# Editing a nanobody against an Amycolatopsis cupin domain-containing protein

Target sequence: MSLVTLSEAPAIDNNNGFVFRPLAVPSRGSTELAIWQLEVAPGAKSERHTVSKEEVFLLRAGSISIEVGDEAHSPAVGDAVILPPETPLLLSNPGDEPAVLTVCTSRGIEGKLNGMVIAPPWAQ

Starting nanobody: QVQLQESGGGLVEAGGSLRLSCLGSGLLSSFYAIGWFRQAPGKEREFVASIATLGGRTNYADSVKGRFTISRDNAKNTVYLQMSSLKPEDTAVYYCAGALSSIRSVWGQGTQVTVSS

Computed backbone of the complex, before any changes:
Amino acid sequence: MSLVTLSEAPAIDNNNGFVFRPLAVPSRGSTELAIWQLEVAPGAKSERHTVSKEEVFLLRAGSISIEVGDEAHSPAVGDAVILPPETPLLLSNPGDEPAVLTVCTSRGIEGKLNGMVIAPPWAQ
Amino acid sequence: QVQLQESGGGLVEAGGSLRLSCLGSGLLSSFYAIGWFRQAPGKEREFVASIATLGGRTNYADSVKGRFTISRDNAKNTVYLQMSSLKPEDTAVYYCAGALSSIRSVWGQGTQVTVSS
């Protein structure tokens, strides 16, 4: 299947201000990549965590703060932030509007939160 | 939101054993993983062990391998940490935590473990 639609993507919402919508992921037909939409509610903030493979964050709407290691970034809409593997990441939306991002990575990415290794459902 | 509660802490002599329990106000299977952590006075909280919900894969800190075992009893909605061959350096407040996602965790209040020499 070559066309995948966002409108048919299921929402993965753990009631924490982060909503993931798988887009081009293995369960939907990709072979090498995992790509999803991420919506970050106003005021939402992640815990600091790492991922096992490179991630790229593309800001599509709103505003977001992205900490990569010790560096804090506030990308403009259309900018990209590159997260190397095993580098601390913290996402926060300090604004009043939702932030919308496209997240791109390789198949098989794992998250690591406080030492607990997780296979993210939105990347499968 | 599911809350976590630890129990089973106490005072034990070096070389002894204790079993800690982690119980949730809701199903622990709703977490992607459950883990045990500890914090000694004046030190940062450190990872001890975790068990994945799917497949039951376990991971341990090097400092506890061979001495501690994490396990899950789904029927009792409980995750255990069996601690054996305890040493004074294992003295800490032990916390249970659950991964709701790769970006958020839920923590218990902690249970004190004291290992006397």

All structures and effects of edits described here are computed predictions, not measurements.

## S50K stands as S50->K + A97->S + L100->F

In the binder, CDR2's S50 rests against target M116, while in CDR3, A97 grazes M116 and L100's backbone hydrogen-bonds to target N14. If we introduce S50->K + A97->S + L100->F, should we expect improvement?

Prediction: No, expect a large decline. The mutant cannot be placed reliably. Lysine may suit the greasy methionine poorly, but no edit is isolated. The starting design remains the incumbent.

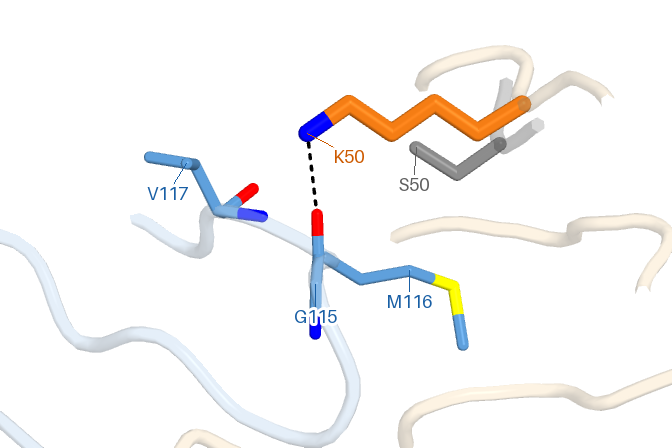
S50->K near target G115, M116 and V117, with the old side chain gray, the new orange and the target blue. These views use one predicted model apiece and draw its polar contacts as dashes; the text goes by what most predictions agree on, which may be fewer bonds.

## S105->E

CDR3's S105 hydrogen-bonds to target E47 and N114. Gain, loss or no change from S105->E?

Prediction: Loss, with no dependable pose, so the incumbent stays. The longer, negatively charged glutamate may be repelled by E47.

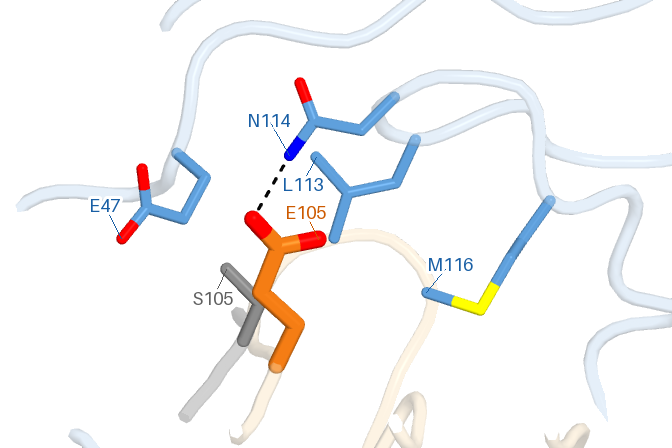
S105->E near target E47, L113, N114 and M116.

## G35->D

CDR1's G35 just brushes target M116. Compared with the incumbent, is the G35->D mutant predicted to bind better?

Prediction: No, binding declines sharply, and the edit is dropped. No reliable pose emerges, perhaps because this spot has little room for a side chain, especially a charged one.

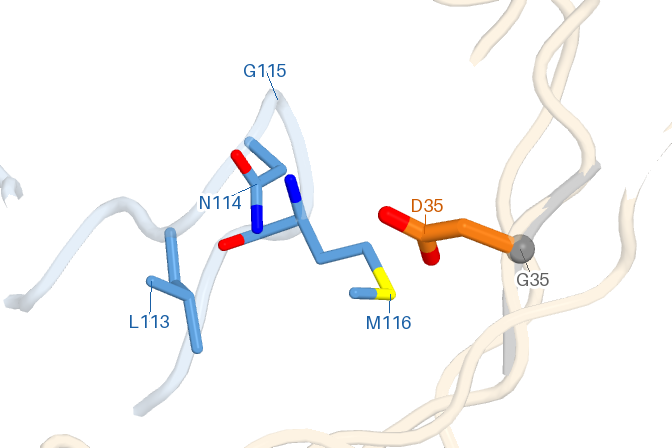
G35->D laid onto the earlier pose, beside target L113, N114, G115 and M116.

## R57->Q + L100->Y

CDR2's R57 grazes target E110, and L100's backbone bonds to target N14. What affinity change is expected for R57->Q + L100->Y?

Prediction: None to speak of. Q57 finds no stable partner, Y100 only skims N14, and binder S101 gains contact with target W122. Neither old side chain seems essential, and the incumbent stays.

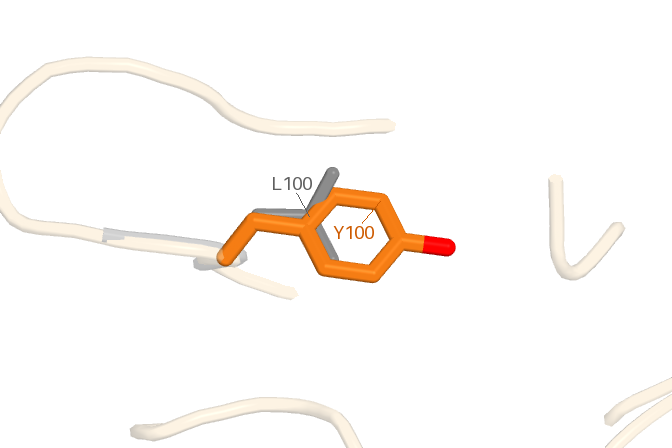
L100->Y, with no target residue close enough to draw.

## S50->A + R104->Q

Binder S50 lies against target M116, and CDR3's R104 lightly touches target N16, E47 and L113. How would you characterise the outcome of S50->A + R104->Q?

Prediction: Improved binding, making this the incumbent. A50 keeps the M116 contact, Q104 hydrogen-bonds to N16, and binder N59 bonds to target G115's backbone. Alanine may suit the nonpolar methionine and glutamine the polar loop, though their contributions cannot be separated.

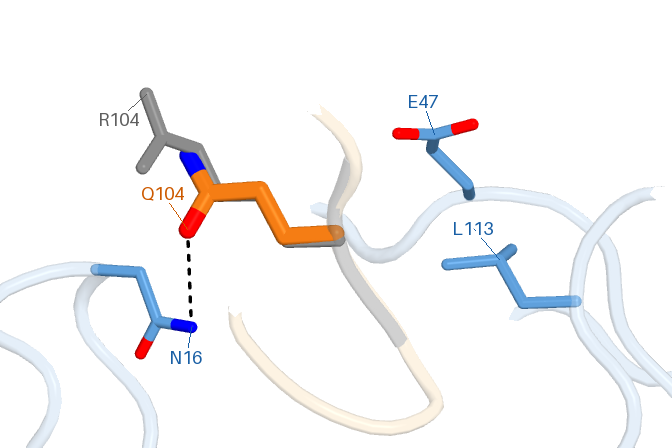
R104->Q near target N16, E47 and L113.

## I103->Y

CDR3's I103 contacts target F18, S46 and H49 and pairs backbones with target E47. Should we expect I103->Y to improve the binder?

Prediction: Yes, improvement expected, and the edit is kept. Y103 retains those contacts and reaches target F20 and L91, while binder Q104 bonds to target K45's backbone. The large ring probably fills this partly aromatic pocket better.

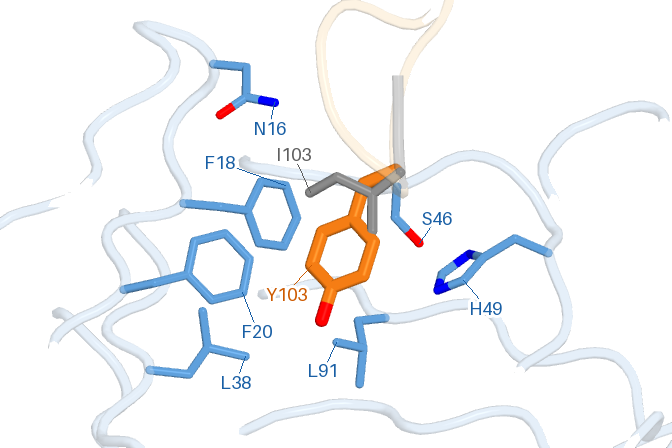
I103->Y among target F18, F20, S46, H49 and L91.

## Y103->K + Q104->A

Binder Y103 occupies that pocket, and Q104 bonds to target N16 and K45. Gain, loss or no change from Y103->K + Q104->A?

Prediction: Loss, so the incumbent stays. K103 touches the same residues as tyrosine, while A104 meets N16 but forms neither hydrogen bond. A charge among nonpolar neighbours, the missing bonds, or both could be responsible.

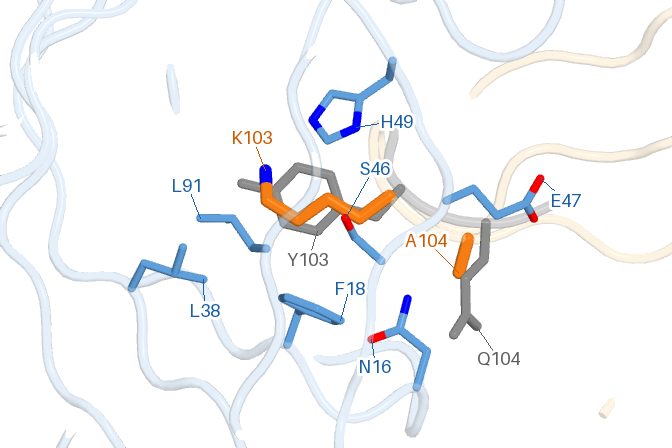
Y103->K + Q104->A near target N16, F18, E47, H49 and L91.

## Y103->H

Binder Y103 spans target F18, F20, S46, H49 and L91. Does the Y103->H mutant have better predicted binding than the incumbent?

Prediction: No, binding declines, and tyrosine stays. H103 keeps the backbone pairing but falls short of L91, and binder Q104 loses its bond to target K45. The smaller, more polar ring likely fills the space less well.

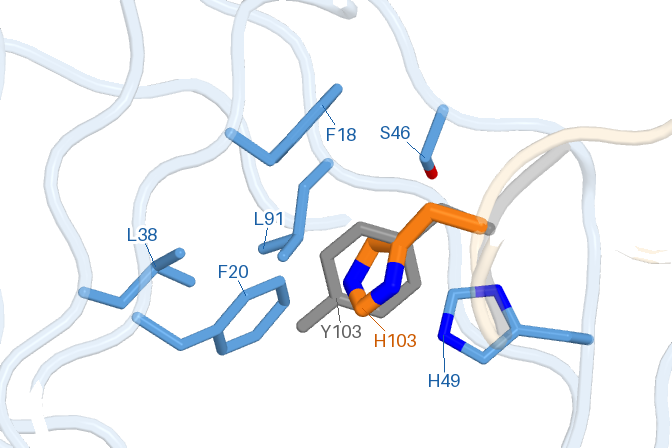
Y103->H among target F18, F20, H49 and L91.

## Y32->I + L100->I + S102->D

CDR1's Y32 bonds to target N14 and contacts target I118, P121 and W122. In CDR3, L100 now grazes N14, and S102 brushes target H49, L113, I118 and W122. What affinity change is expected for Y32->I + L100->I + S102->D?

Prediction: An increase, and all three edits carry forward. I32 retains I118 and P121, while I100 and D102 settle against N14 and H49 respectively, each hydrogen-bonding through its backbone. CDR3 may sit more snugly, but no single edit can be credited.

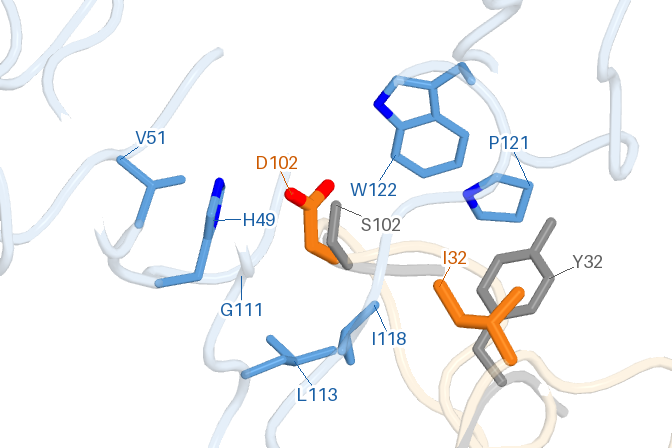
Y32->I + S102->D near target H49, I118, P121 and W122.

## F31->A + A50->S + S101->T

CDR1's F31 has no lasting target contact, binder A50 meets target M116, and CDR3's S101 bonds to target N16 and touches target W122. Is F31->A + A50->S + S101->T a good or bad idea for binding?

Prediction: Neither, really. Binding holds steady and the incumbent stays. S50 still meets M116, and T101 contacts target F20 and W122. Binder N59 and I100 each lose a hydrogen bond, possibly offsetting the added packing.

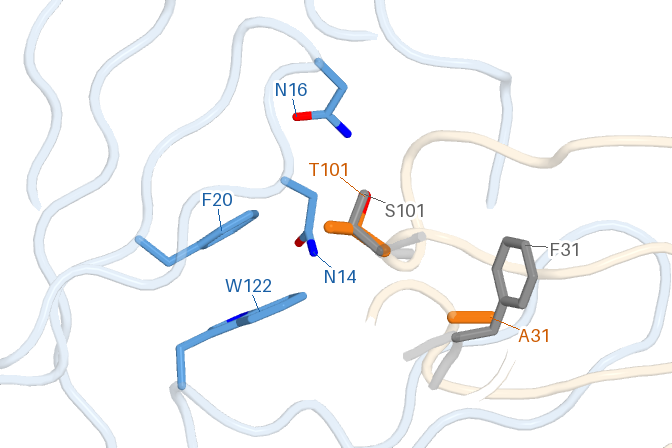
S101->T + F31->A, with target N14, N16, F20 and W122.

## S101->T

Binder S101 engages target N16 and W122. If we introduce S101->T alone, should we expect improvement?

Prediction: No, expect no meaningful change, so serine stays. Threonine reaches target F20, but its N16 bond is absent, as are bonds from binder I100 and S105 to target N14 and N114. These changes may cancel out.

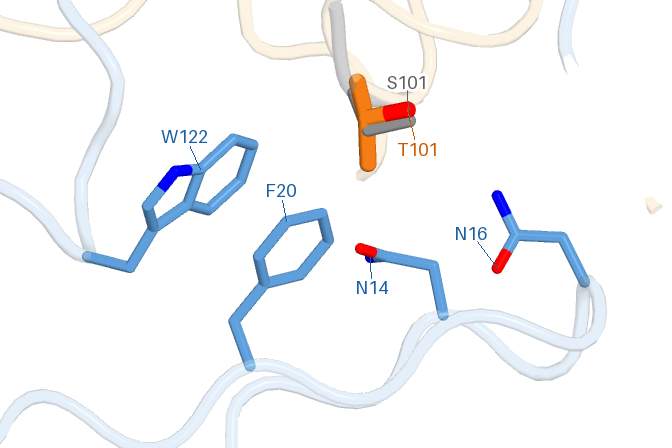
S101->T near target N14, N16, F20 and W122.

## L54->I + D102->N

CDR2's L54 touches target Q124, and binder D102 holds target H49. Gain, loss or no change from L54->I + D102->N?

Prediction: Gain, giving a new incumbent. I54 adds target A119 and P121, while N102 turns to target F18 and bonds to target N16's backbone. Binder Y103 now lies against target H49, G111, I118 and W122, and binder I100 leaves target N14. Broader CDR2 packing or a rearranged CDR3 could explain the gain.

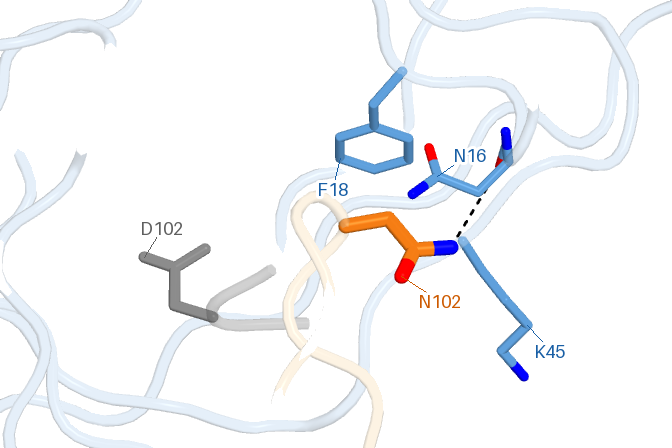
D102->N near target N16, F18 and K45, with the old binder laid onto the new pose.

## G35->Y + Y103->H

Binder G35 skims target M116, while Y103 pairs with target E47 and contacts target H49, G111, I118 and W122. Is G35->Y + Y103->H predicted to bind better than the incumbent?

Prediction: No, binding declines steeply, and neither edit is kept. Y35 presses on M116 and bonds to target V117's backbone, and H103 faces target F18 and F20. The pose shifts, with binder I54 losing target A119 and P121. Bulk at 35 probably compounds histidine's earlier cost.

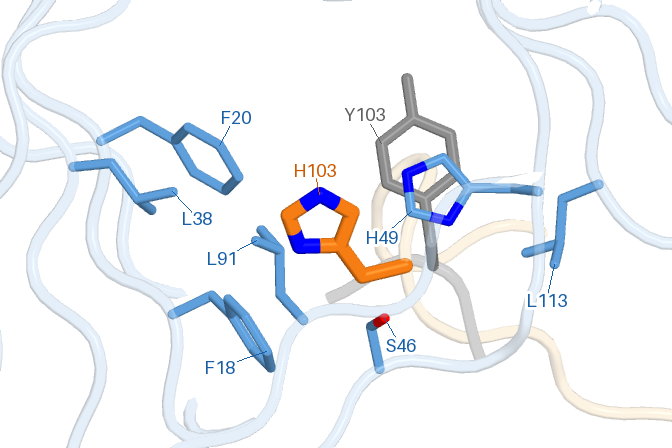
Y103->H among target F18, F20, S46 and H49.

## G35->D + Y103->H

Again, binder G35 borders target M116 and Y103 pairs with target E47. What affinity change is expected for G35->D + Y103->H?

Prediction: A large decrease, so the incumbent stays. There is no trustworthy pose to interpret, but each edit is also unfavourable alone in an earlier design.

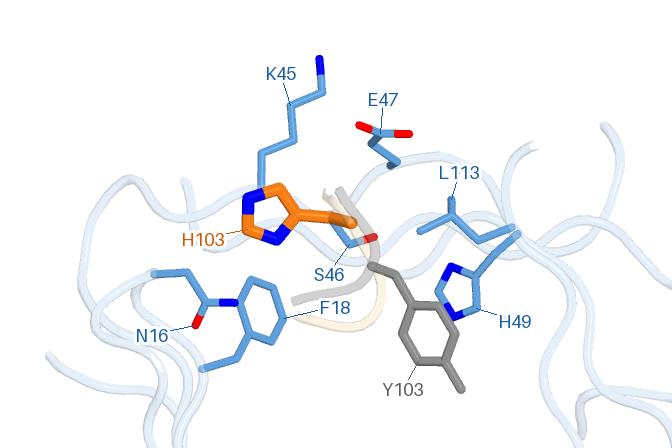
Y103->H near target F18, S46, E47 and H49.

## Y103->G

Binder Y103 nestles against target H49, G111, I118 and W122. How would you characterise the outcome of Y103->G?

Prediction: Impaired binding, and tyrosine stays. G103 only grazes target E47 and L113, and binder N102 and Q104 lose their bonds to the target backbone. Glycine removes the ring's packing and probably loosens the loop.

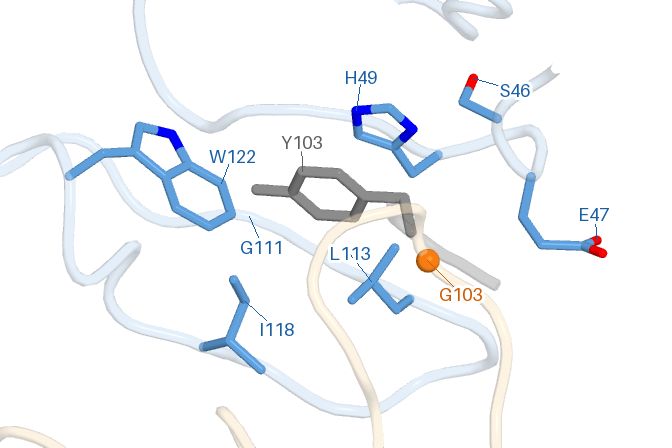
Y103->G near target E47, H49, G111, I118 and W122.

## A52->V + I54->H + S101->T

In CDR2, A52 brushes target V117, I118 and A119, and I54 contacts target A119, P121 and Q124. Binder S101 engages target N14, N16 and W122. Is A52->V + I54->H + S101->T a good or bad idea for binding?

Prediction: Bad idea; modelled binding drops and the edits are discarded. V52 and T101 add packing, but H54 keeps only Q124, and binder R57 leaves target E110 and V117. Since S101->T alone is neutral earlier, the CDR2 edits are the likelier cause.

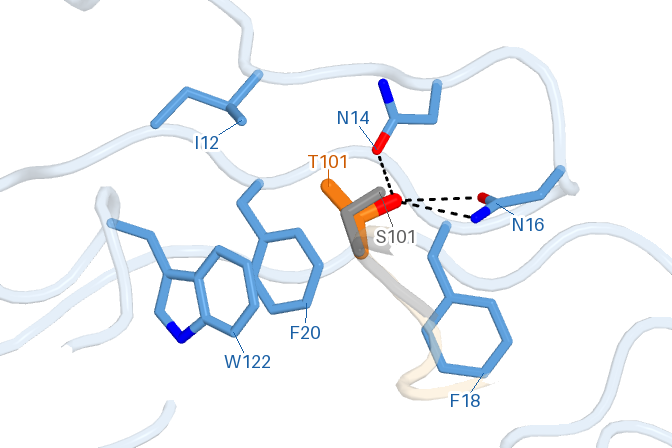
S101->T near target N14, N16, F20 and W122.

## Which design comes out best?

The last incumbent, Y32->I + S50->A + L54->I + L100->I + S102->N + I103->Y + R104->Q, has a confidently modelled interface and is predicted to bind far better than the start.

Final sequence: QVQLQESGGGLVEAGGSLRLSCLGSGLLSSFIAIGWFRQAPGKEREFVAAIATIGGRTNYADSVKGRFTISRDNAKNTVYLQMSSLKPEDTAVYYCAGAISNYQSVWGQGTQVTVSS

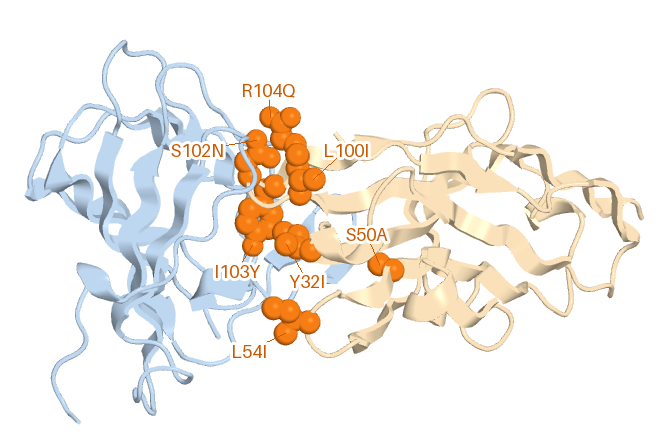
The final complex, with the target pale blue, the binder pale orange and side chains changed from the start as orange spheres.

## What does this target want from a binder?

The predictions favour nonpolar cover for the target stretch from M116 to P121, supplied by binder I32, A33, F37, F47, A50 and I54. Alongside, binder R57 forms a salt bridge with target E110, and binder N59 bonds to the target backbone.

In CDR3, they favour a large aromatic tyrosine at 103, its backbone paired with target E47. Neutral polar residues at 101, 102, 104 and 105 supply hydrogen bonds to target N14, N16, K45, E47 and N114.

They argue for keeping binder 35 as glycine and 50 small, and against glutamate at 105 and histidine or glycine at 103. Lysine at 50 or 103 and histidine at 54 also look unfavourable, though each appears only in combination with other edits.